A tyrosine on one helix of the VapC45 PIN-like domain-containing protein, from an unclassified Rhodococcus, sits where two helices of an 82-residue minibinder meet this target. Around it lies a largely nonpolar surface with charged edges. All structures and binding effects here are computed, not measured.

Target: MNIFLDENMNKKMLRSLQSLYPRHRFIVGGVDTPSGMLDIPLFAEVARVGGEVFVTNDIKQLAERPAERRACCIAGLHWLGIPRVTAKGRLALYGECSYLFGMLEHVVRDIEANAASGPRYYQMLRGHAALPGDVDDSGLL

Starting binder: KKKKTEKEKEIAKEIKIQQKIVDEALKELSKLLDKGEKIDPKKLKKIAKELKKKNKDENESVLKFIKKLLKLYMILLKAEKE

Predicted complex (target, then binder):
């Protein structure tokens, strides 16, 4: 799958992800898409360059922003939110990469098992992982 | 509106265990850094061994996750030397 990493995520994790997930392509915000794009036009741009899953550490992006949720759904993007790590420096990299690594395999398997469904979201909360929900928001358009 | 399936409940449980293991690993790494020690392959292998020991009663997927986590950290360590 083509997986987009939001530009706020640590770019140093890319080498690790490419090594462990050779069957996936990673698209990097601010590198493969313009830097500083607002979320709504960014969803469309990610879809345009072939992105399928939007990964961000802005865990509340879809839950608190209905317009962003609608734009993500319209773009046909699955969405994965991982929590920010409270640690600093090196440990922030290890933690963020570890959380994404632990979640990504489940997300890909769930998307593949539900290919007939619309876009899905996955939210990893501290202490509890949020289960996938549909990103499809046709009632809000 | 839609209730969780048994499969979804099982996935959520596995992710929760993975989060606990990650938090344990980060705690051990933090202890090394607080002591002024370097994170090196020997210490990463020791941490992974301790994680496997603490979780020896868990299923095979949990032990496999710890092995993959070690591999992840080895790659991150190599990338940091660049």
């Amino acid at each position: 799958m083509n997986i987009f990493l939001d530009e706020n995520m640590n770019k140093k994790m890319l080498r690790s992800l490419q090594s462990l997930y050779p069957r996936h392509r990673f698209i990097v915000g601010g590198v493969d898409t313009p830097s500083g794009m607002l979320d709504i036009p960014l969803f469309a741009e990610v879809a345009r360059v072939g992105g399928e899953v939007f990964v961000t550490n802005d865990i509340k992006q879809l839950a608190e922003r209905p317009a962003e949720r609608r734009a993500c759904c319209i773009a046909g993007l699955h969405w994965l939110g991982i929590p920010r790590v409270t640690a600093k420096g090196r440990l922030a990299l290890y933690g963020e990469c570890s959380y994404l690594f632990g979640m990504l395999e489940h997300v890909v398997r769930d998307i593949e098992a539900n290919a007939a469904s619309g876009p899905r979201y996955y939210q990893m909360l501290r202490g509890h992982a949020a289960l996938p929900g549909d990103v499809d928001d046709s009632g809000l358009l | 509106k839609k209730k969780k399936t048994e499969k979804e409940k099982e996935i959520a449980k596995e992710i929760k265990i993975q989060q606990k293991i990650v938090d344990e690993a980060l705690k051990e790494l933090s202890k090394l850094l607080d002591k002024g020690e370097k994170i090196d392959p020997k210490k990463l292998k020791k941490i992974a061994k301790e994680l496997k020991k603490k979780n020896k009663d868990e299923n095979e997927s949990v032990l496999k996750f710890i092995k993959k986590l070690l591999k992840l950290y080895m790659i991150l360590l190599k990338a940091e030397k660049e």

That tyrosine is the target's Tyr94. The binder's first helix runs along target residues Leu91 to His106, while its third covers Ser16, Leu20, Cys97 and Phe101. Each step makes swaps in the baseline, the best design so far. Swaps and numbered positions always belong to the binder, and three-letter names with numbers belong to the target.

We begin with L29F and F65N. The first-helix leucine rests against Leu91 and Tyr94, and the third-helix phenylalanine against Phe101 and Gly102. Predicted affinity is lower. The pose shifts, position 29 loses Leu91, and the asparagine leaves Phe101 to touch His106 and hydrogen-bond to the Gly102 backbone. That may be poor compensation for aromatic packing, though either swap could be responsible.

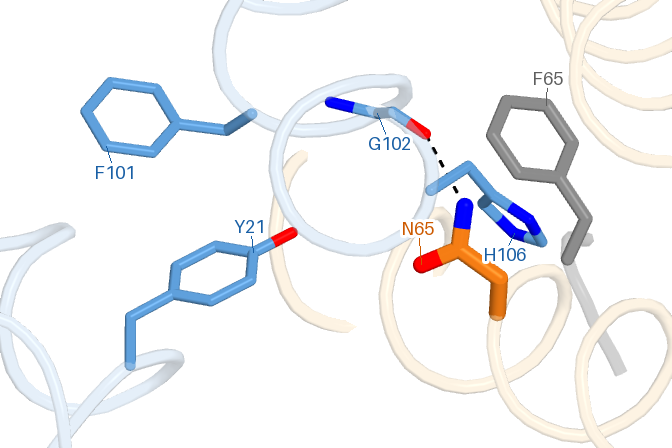
F65N beside the target's Phe101, Gly102 and His106, with the old side chain gray, the new one orange and target residues blue. These views use one predicted model apiece and draw its polar contacts as dashes; the text follows the consensus of the predictions, so the two can differ.

The next step pairs Q19K with I39W. The glutamine lies against Tyr99 and Met124 and hydrogen-bonds to the backbone of Leu125 and Gly127, while the loop isoleucine touches Arg90. This design is predicted to bind more tightly and becomes the baseline. The lysine gives up those bonds but adds Pro83 and Leu125 to its packing, and the tryptophan spans Arg90, Leu91 and Tyr94. Wider coverage at either site could explain the gain.

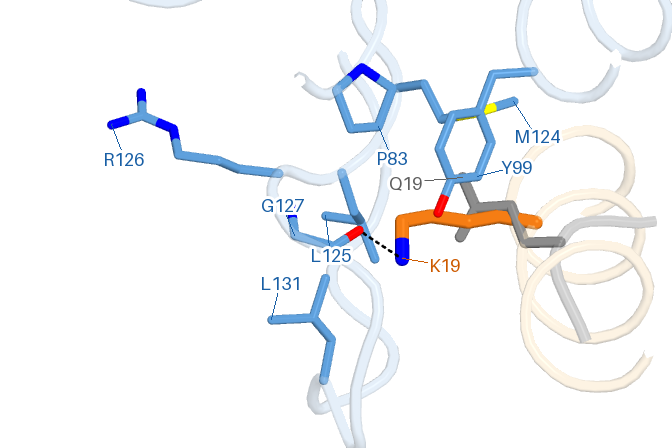
Q19K among the target's Pro83, Tyr99, Met124 and Leu125.

K13Y changes a lysine with no lasting target contact, and W39L removes the ring lying across Arg90, Leu91 and Tyr94. The result is a predicted loss. The leucine misses Leu91, and the tyrosine finds no partner. Reduced coverage may contribute, but so may an effect of the tyrosine on the binder itself.

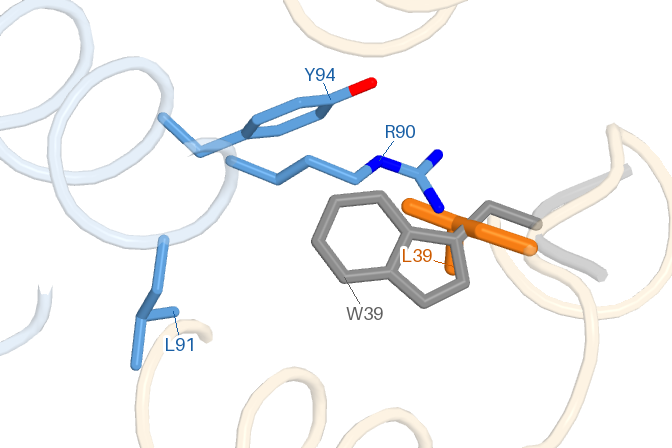
W39L next to the target's Arg90, Leu91 and Tyr94.

K4Y, Q18N, S30K and A79E arrive together. Beforehand, position 4 has no stable partner, 18 touches Gly102 and hydrogen-bonds to His106, and 30 and 79 only graze Leu91 and Ser16, respectively. The set is computed to be favorable, and all four carry forward. The tyrosine reaches Leu131, the lysine leans on Leu91, and the glutamate meets Arg15 and bonds to the Ser16 backbone. The shorter amide at 18 adds a bond to the Gly102 backbone. Engaging underused positions probably helps, though no swap can be singled out.

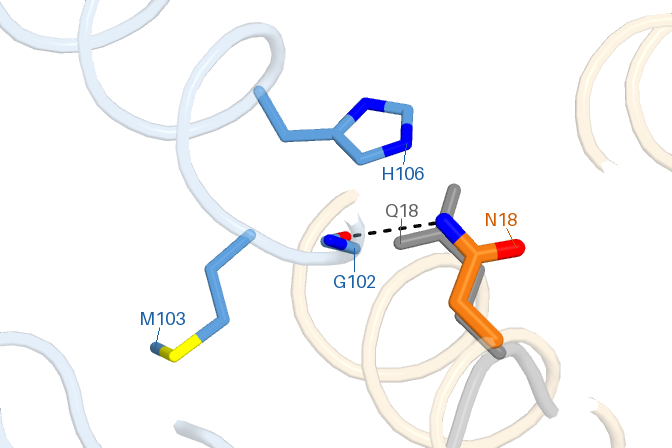
Q18N by the target's Gly102, Met103 and His106.

L33A trims a leucine that brushes Leu91, while E80D shortens a glutamate that forms a salt bridge with Arg90 and both packs against and hydrogen-bonds to Tyr94. Predicted affinity is about the same, so the baseline stands. The alanine loses touch with the target, and the aspartate keeps only the salt bridge, suggesting that charge is the more useful feature at 80.

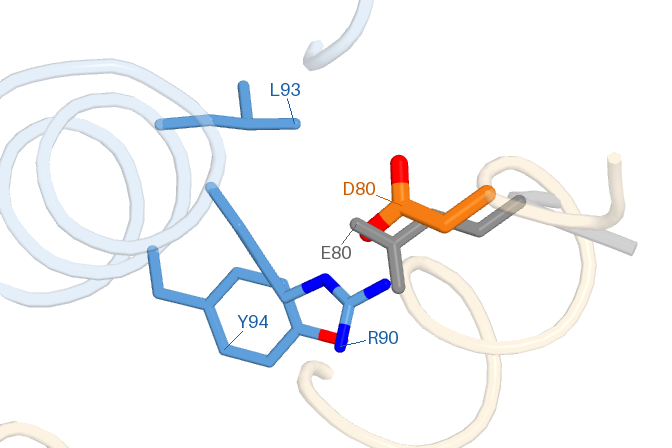
E80D with the target's Arg90, Leu93 and Tyr94.

In the first helix, A12I enlarges an alanine lying against Ala129 and Leu131, and L29Y replaces a leucine on Tyr94. The variant is predicted to bind more weakly. The isoleucine touches Leu131 and Pro132, but the new tyrosine only skims Leu91, and positions 26, 29 and 80 all lose Tyr94. A bulky ring at 29 may disturb the packing there.

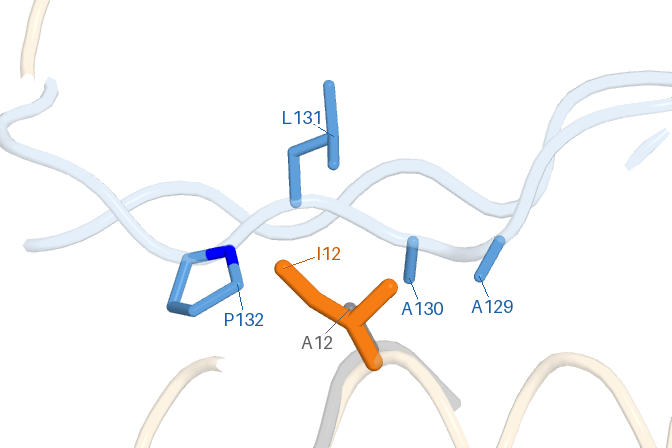
A12I against the target loop from Ala129 to Pro132.

L26Q and F65Y add polar groups where leucine contacts Leu91, Tyr94 and Gly95, and phenylalanine contacts Phe101 and Gly102. Predicted binding hardly moves, and neither is kept. The glutamine hydrogen-bonds to the backbone of Leu91 and Gly95, perhaps just repaying the cost of burying an amide. The tyrosine preserves the old ring's contacts.

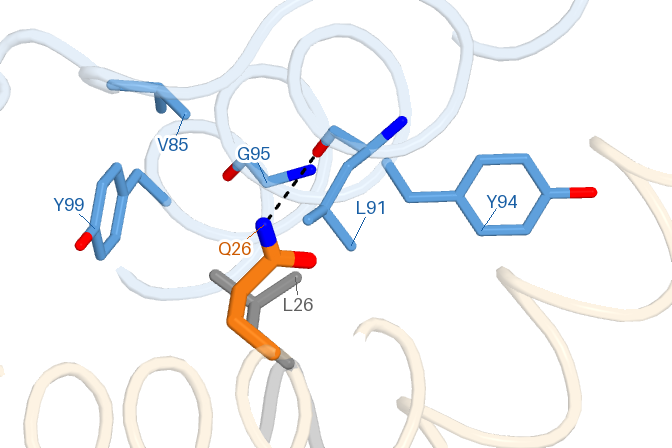
L26Q near the target's Leu91, Tyr94 and Gly95.

The following step combines A12V, L26E, L72D and E79Y. Position 12 touches Ala129 and Leu131, and 79 meets Arg15 and Ser16. The leucine at 26 covers Leu91, Tyr94 and Gly95, and the one at 72 nestles among Leu20, Cys97 and Phe101. Predicted affinity is far lower. No reliable pose emerges, so new contacts cannot be read. The likeliest culprits are the two acids, since burying charge against nonpolar surface strips away water and offers little in return.

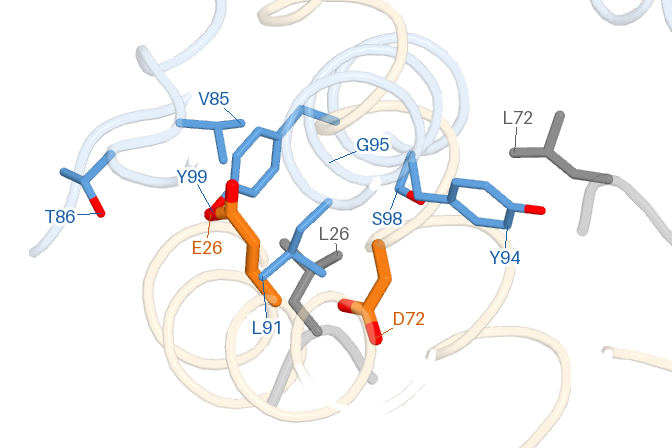
L72D and L26E laid onto the earlier pose, with target residues including Leu91, Tyr94, Gly95 and Ser98.

K7E reverses a charge at the fringe of Ala113, and E14L replaces a glutamate that hydrogen-bonds to His106 and pairs with Arg109. The computed effect is roughly neutral, leaving the baseline in place. Position 7 has no lasting partner and the leucine simply rests on His106, so the polar bonds at 14 appear dispensable.

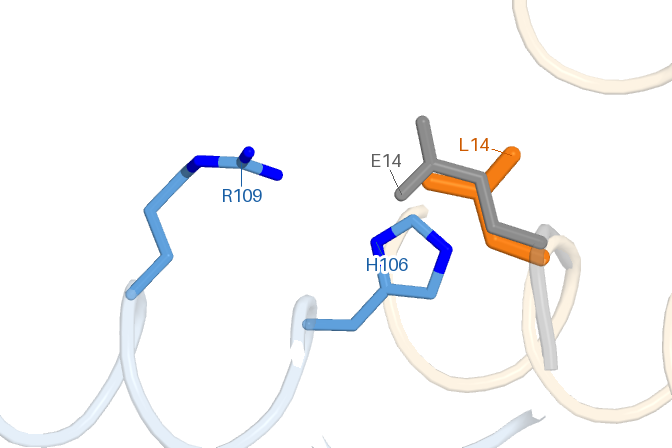
E14L alongside the target's His106 and Arg109.

I15L reshapes a side chain touching Met103, His106 and Met124, while L76W enlarges one surrounded by Ser16, Leu93, Tyr94 and Cys97. A large predicted loss follows. Position 15 lets go of Met124, and the tryptophan gains a hydrogen bond to Ser16 but loses Leu93. The binder backbone at 77 also loses its bond to Tyr94. Both swaps are hydrophobic, so shape is the likely problem, perhaps a ring too big for its pocket.

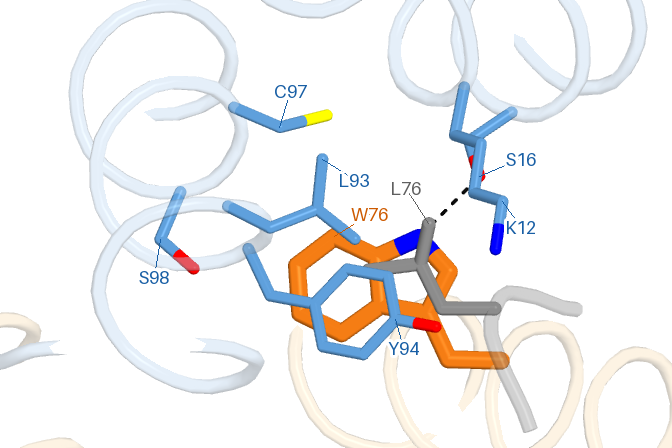
L76W amid the target's Ser16, Leu93, Tyr94 and Cys97.

Next come A12V, at the alanine on Ala129 and Leu131, and L29I, at the leucine on Tyr94. Predicted affinity stays level, and the baseline is unchanged. The valine adds Pro132 and the isoleucine adds Leu91, but hydrogen bonds from positions 79 and 80 disappear, possibly offsetting the extra packing.

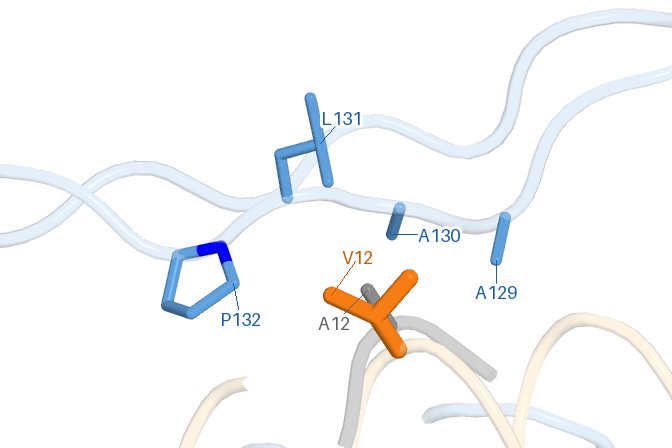
A12V facing the target's Ala129, Leu131 and Pro132.

E8I, E14T, E80S and E82V replace glutamates that form salt bridges with Arg120, Arg109, Arg90 and Arg15, respectively. The combination is computed to be strongly unfavorable. The binder can no longer be placed with confidence. Although the bridge at 14 seems expendable, acids facing these arginines probably matter collectively, helping to orient the helices.

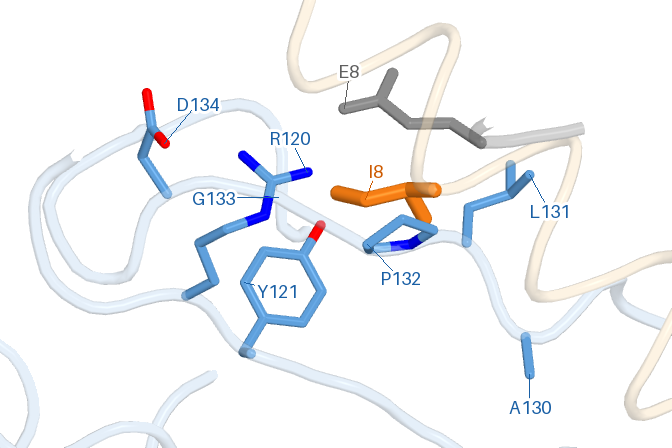
E8I overlaid on the earlier pose, near the target's Arg120 and Pro132.

Another step makes E8K, I15Q, L29M and F65M. The glutamate pairs with Arg120, the isoleucine sits on Met103, His106 and Met124, the leucine on Tyr94, and the phenylalanine on Phe101 and Gly102. This variant is predicted to bind more weakly. In a shifted pose, the lysine faces the like charge of Arg120, and the glutamine abandons both target methionines and bonds to Asp136. Position 29 adds Leu91, while 65 loses Gly102. Repulsion and lost nonpolar packing are both plausible causes.

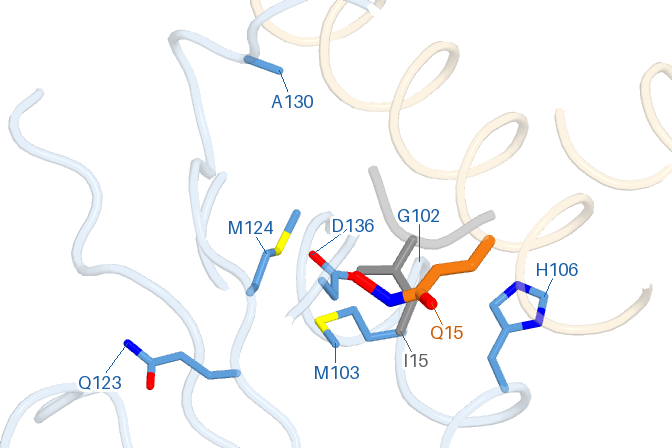
I15Q with the target's Met103, His106, Met124 and Asp136.

W39L returns, now with E14N. In this baseline the tryptophan touches Arg90 and Tyr94, and the glutamate engages His106 and Arg109. There is little predicted change, and neither swap is adopted. The leucine retains only Arg90, and the asparagine only packs against His106. Tryptophan therefore looks nonessential here, which cautions against blaming the earlier loss on W39L alone.

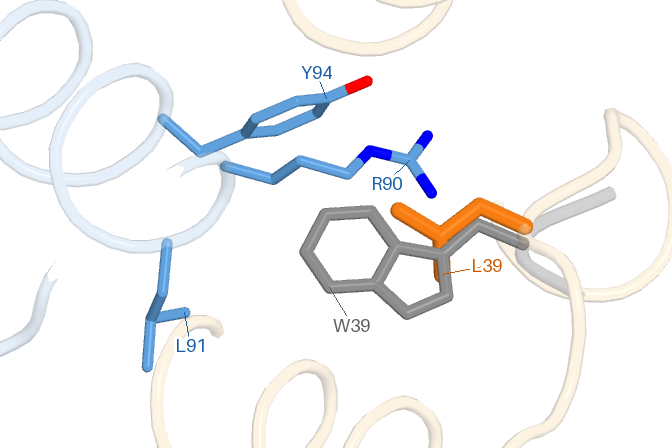
W39L and the target's Arg90, Leu91 and Tyr94.

A12M lengthens the alanine beside Ala129 and Leu131, and E79I replaces the glutamate touching Arg15 and bonded to the Ser16 backbone. Predicted affinity is similar, so the baseline holds. The methionine merely brushes Ala129, while the isoleucine lies against Arg15 and Ser16, where packing may substitute for the hydrogen bond.

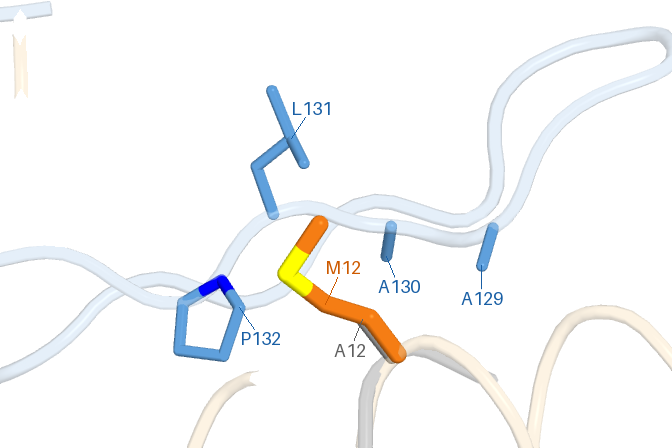
A12M by the target's Ala129, Ala130 and Leu131.

I11M and I75L exchange two isoleucines, one touching Asp110 from the first helix, the other Ser16 and Leu20 from the third. Predicted affinity is higher, and both join the baseline. The methionine reaches His106, Tyr122 and Pro132 as well as Asp110. Position 75 keeps its packing and adds a hydrogen bond from its backbone to Ser16, while neighboring 76 gains Met13. Methionine's flexible reach may help, as may the fact that both new residues suit helices better than isoleucine.

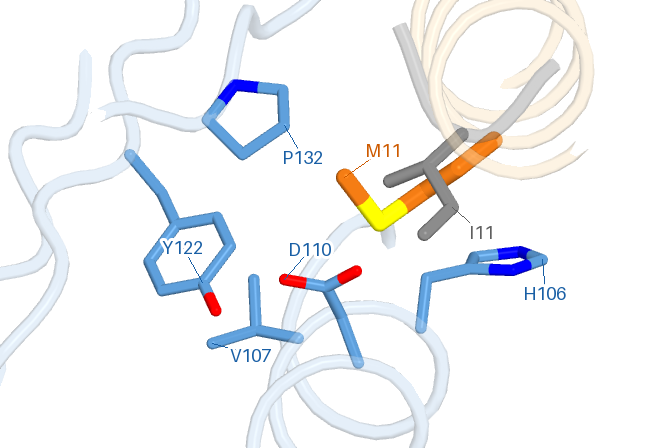
I11M among the target's His106, Asp110, Tyr122 and Pro132.

A12M now comes with S61H. The alanine only skims Ala129, Ala130 and Leu131, and the serine has no regular partner. The pair is computed to be about neutral and is not retained. The methionine finds Pro132 and the histidine grazes His106, contacts that seem too peripheral to matter.

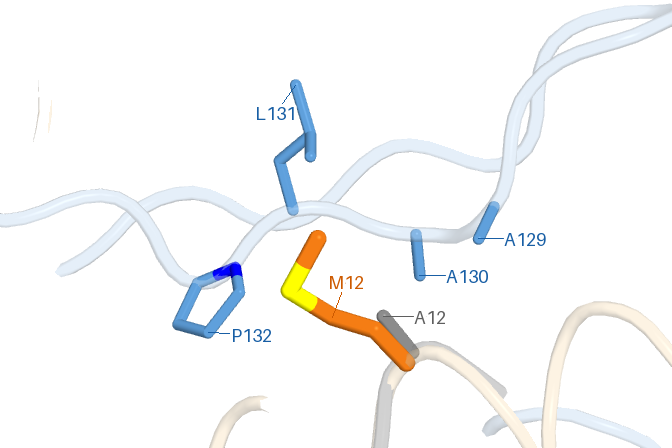
A12M near the target loop spanning Ala129 to Pro132.

The same loosely placed alanine takes A12M again, alongside E14N at the glutamate hydrogen-bonded to His106. Predicted binding is essentially unchanged, as is the baseline. The methionine hardly reaches His128 and Ala129, and the asparagine touches His106 without the bond. Both positions appear tolerant.

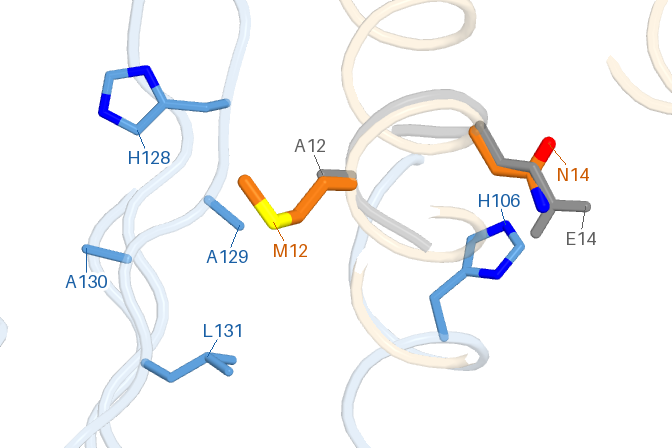
A12M and E14N with the target's His106, His128 and Ala129.

M11P, K71A, E79W and E80D span both contact helices. The methionine covers His106, Asp110, Tyr122 and Pro132, the lysine lies on Leu20, and the glutamates pair with Arg15 and Arg90. The outcome is a predicted loss. The proline has no stable contact, the alanine scarcely reaches Leu20, the tryptophan packs against Arg15 and Ser16 without a salt bridge, and the aspartate keeps only its bridge. Proline is a natural suspect because it also disrupts helices, but its effect is not isolated.

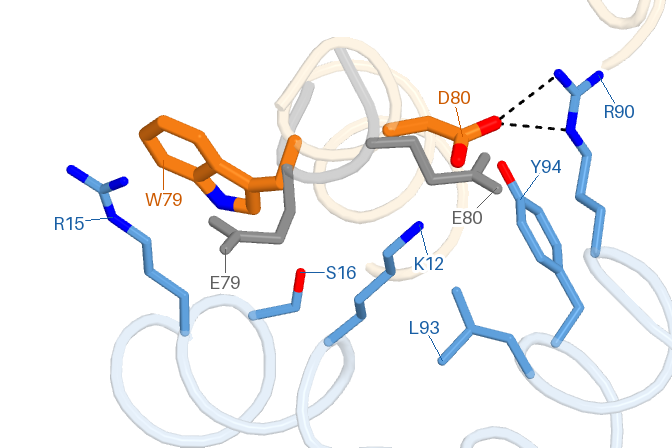
E80D and E79W beside the target's Arg15, Ser16, Arg90 and Tyr94.

The best design overall carries K4Y, I11M, Q18N, Q19K, S30K, I39W, I75L and A79E. It has a confidently modelled interface and is predicted to bind far more tightly than the start.

Final binder: KKKYTEKEKEMAKEIKINKKIVDEALKELKKLLDKGEKWDPKKLKKIAKELKKKNKDENESVLKFIKKLLKLYMLLLKEEKE

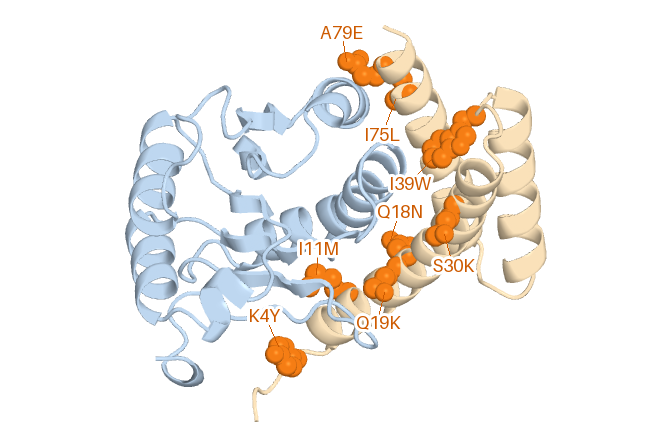
The final complex, with the target pale blue, the binder pale orange and side chains that differ from the start as orange spheres.

The predictions favor a closely fitting nonpolar center: isoleucine at 15 against Met103, leucines at 72 and 76 around Cys97, an aromatic ring at 65 on Phe101, and leucine or isoleucine at 29 beside Tyr94. Valine at 22 and tyrosine at 73 also sit in this center, though neither is varied. Around it, they favor acids facing the target's arginines, at 8 for Arg120, 80 for Arg90, and 79 or 82 for Arg15.

Predicted gains come from groups of swaps that extend this footprint, including tyrosine at 4, methionine at 11, lysines at 19 and 30, and tryptophan at 39, along with backbone hydrogen bonding from asparagine at 18 and leucine at 75. Positions 12 and 14 leave room for choice. The features to avoid, each seen only alongside other swaps, are acids at 26 and 72, bulky rings at 29 and 76, positive charge at 8, proline at 11, and wholesale removal of the salt bridges.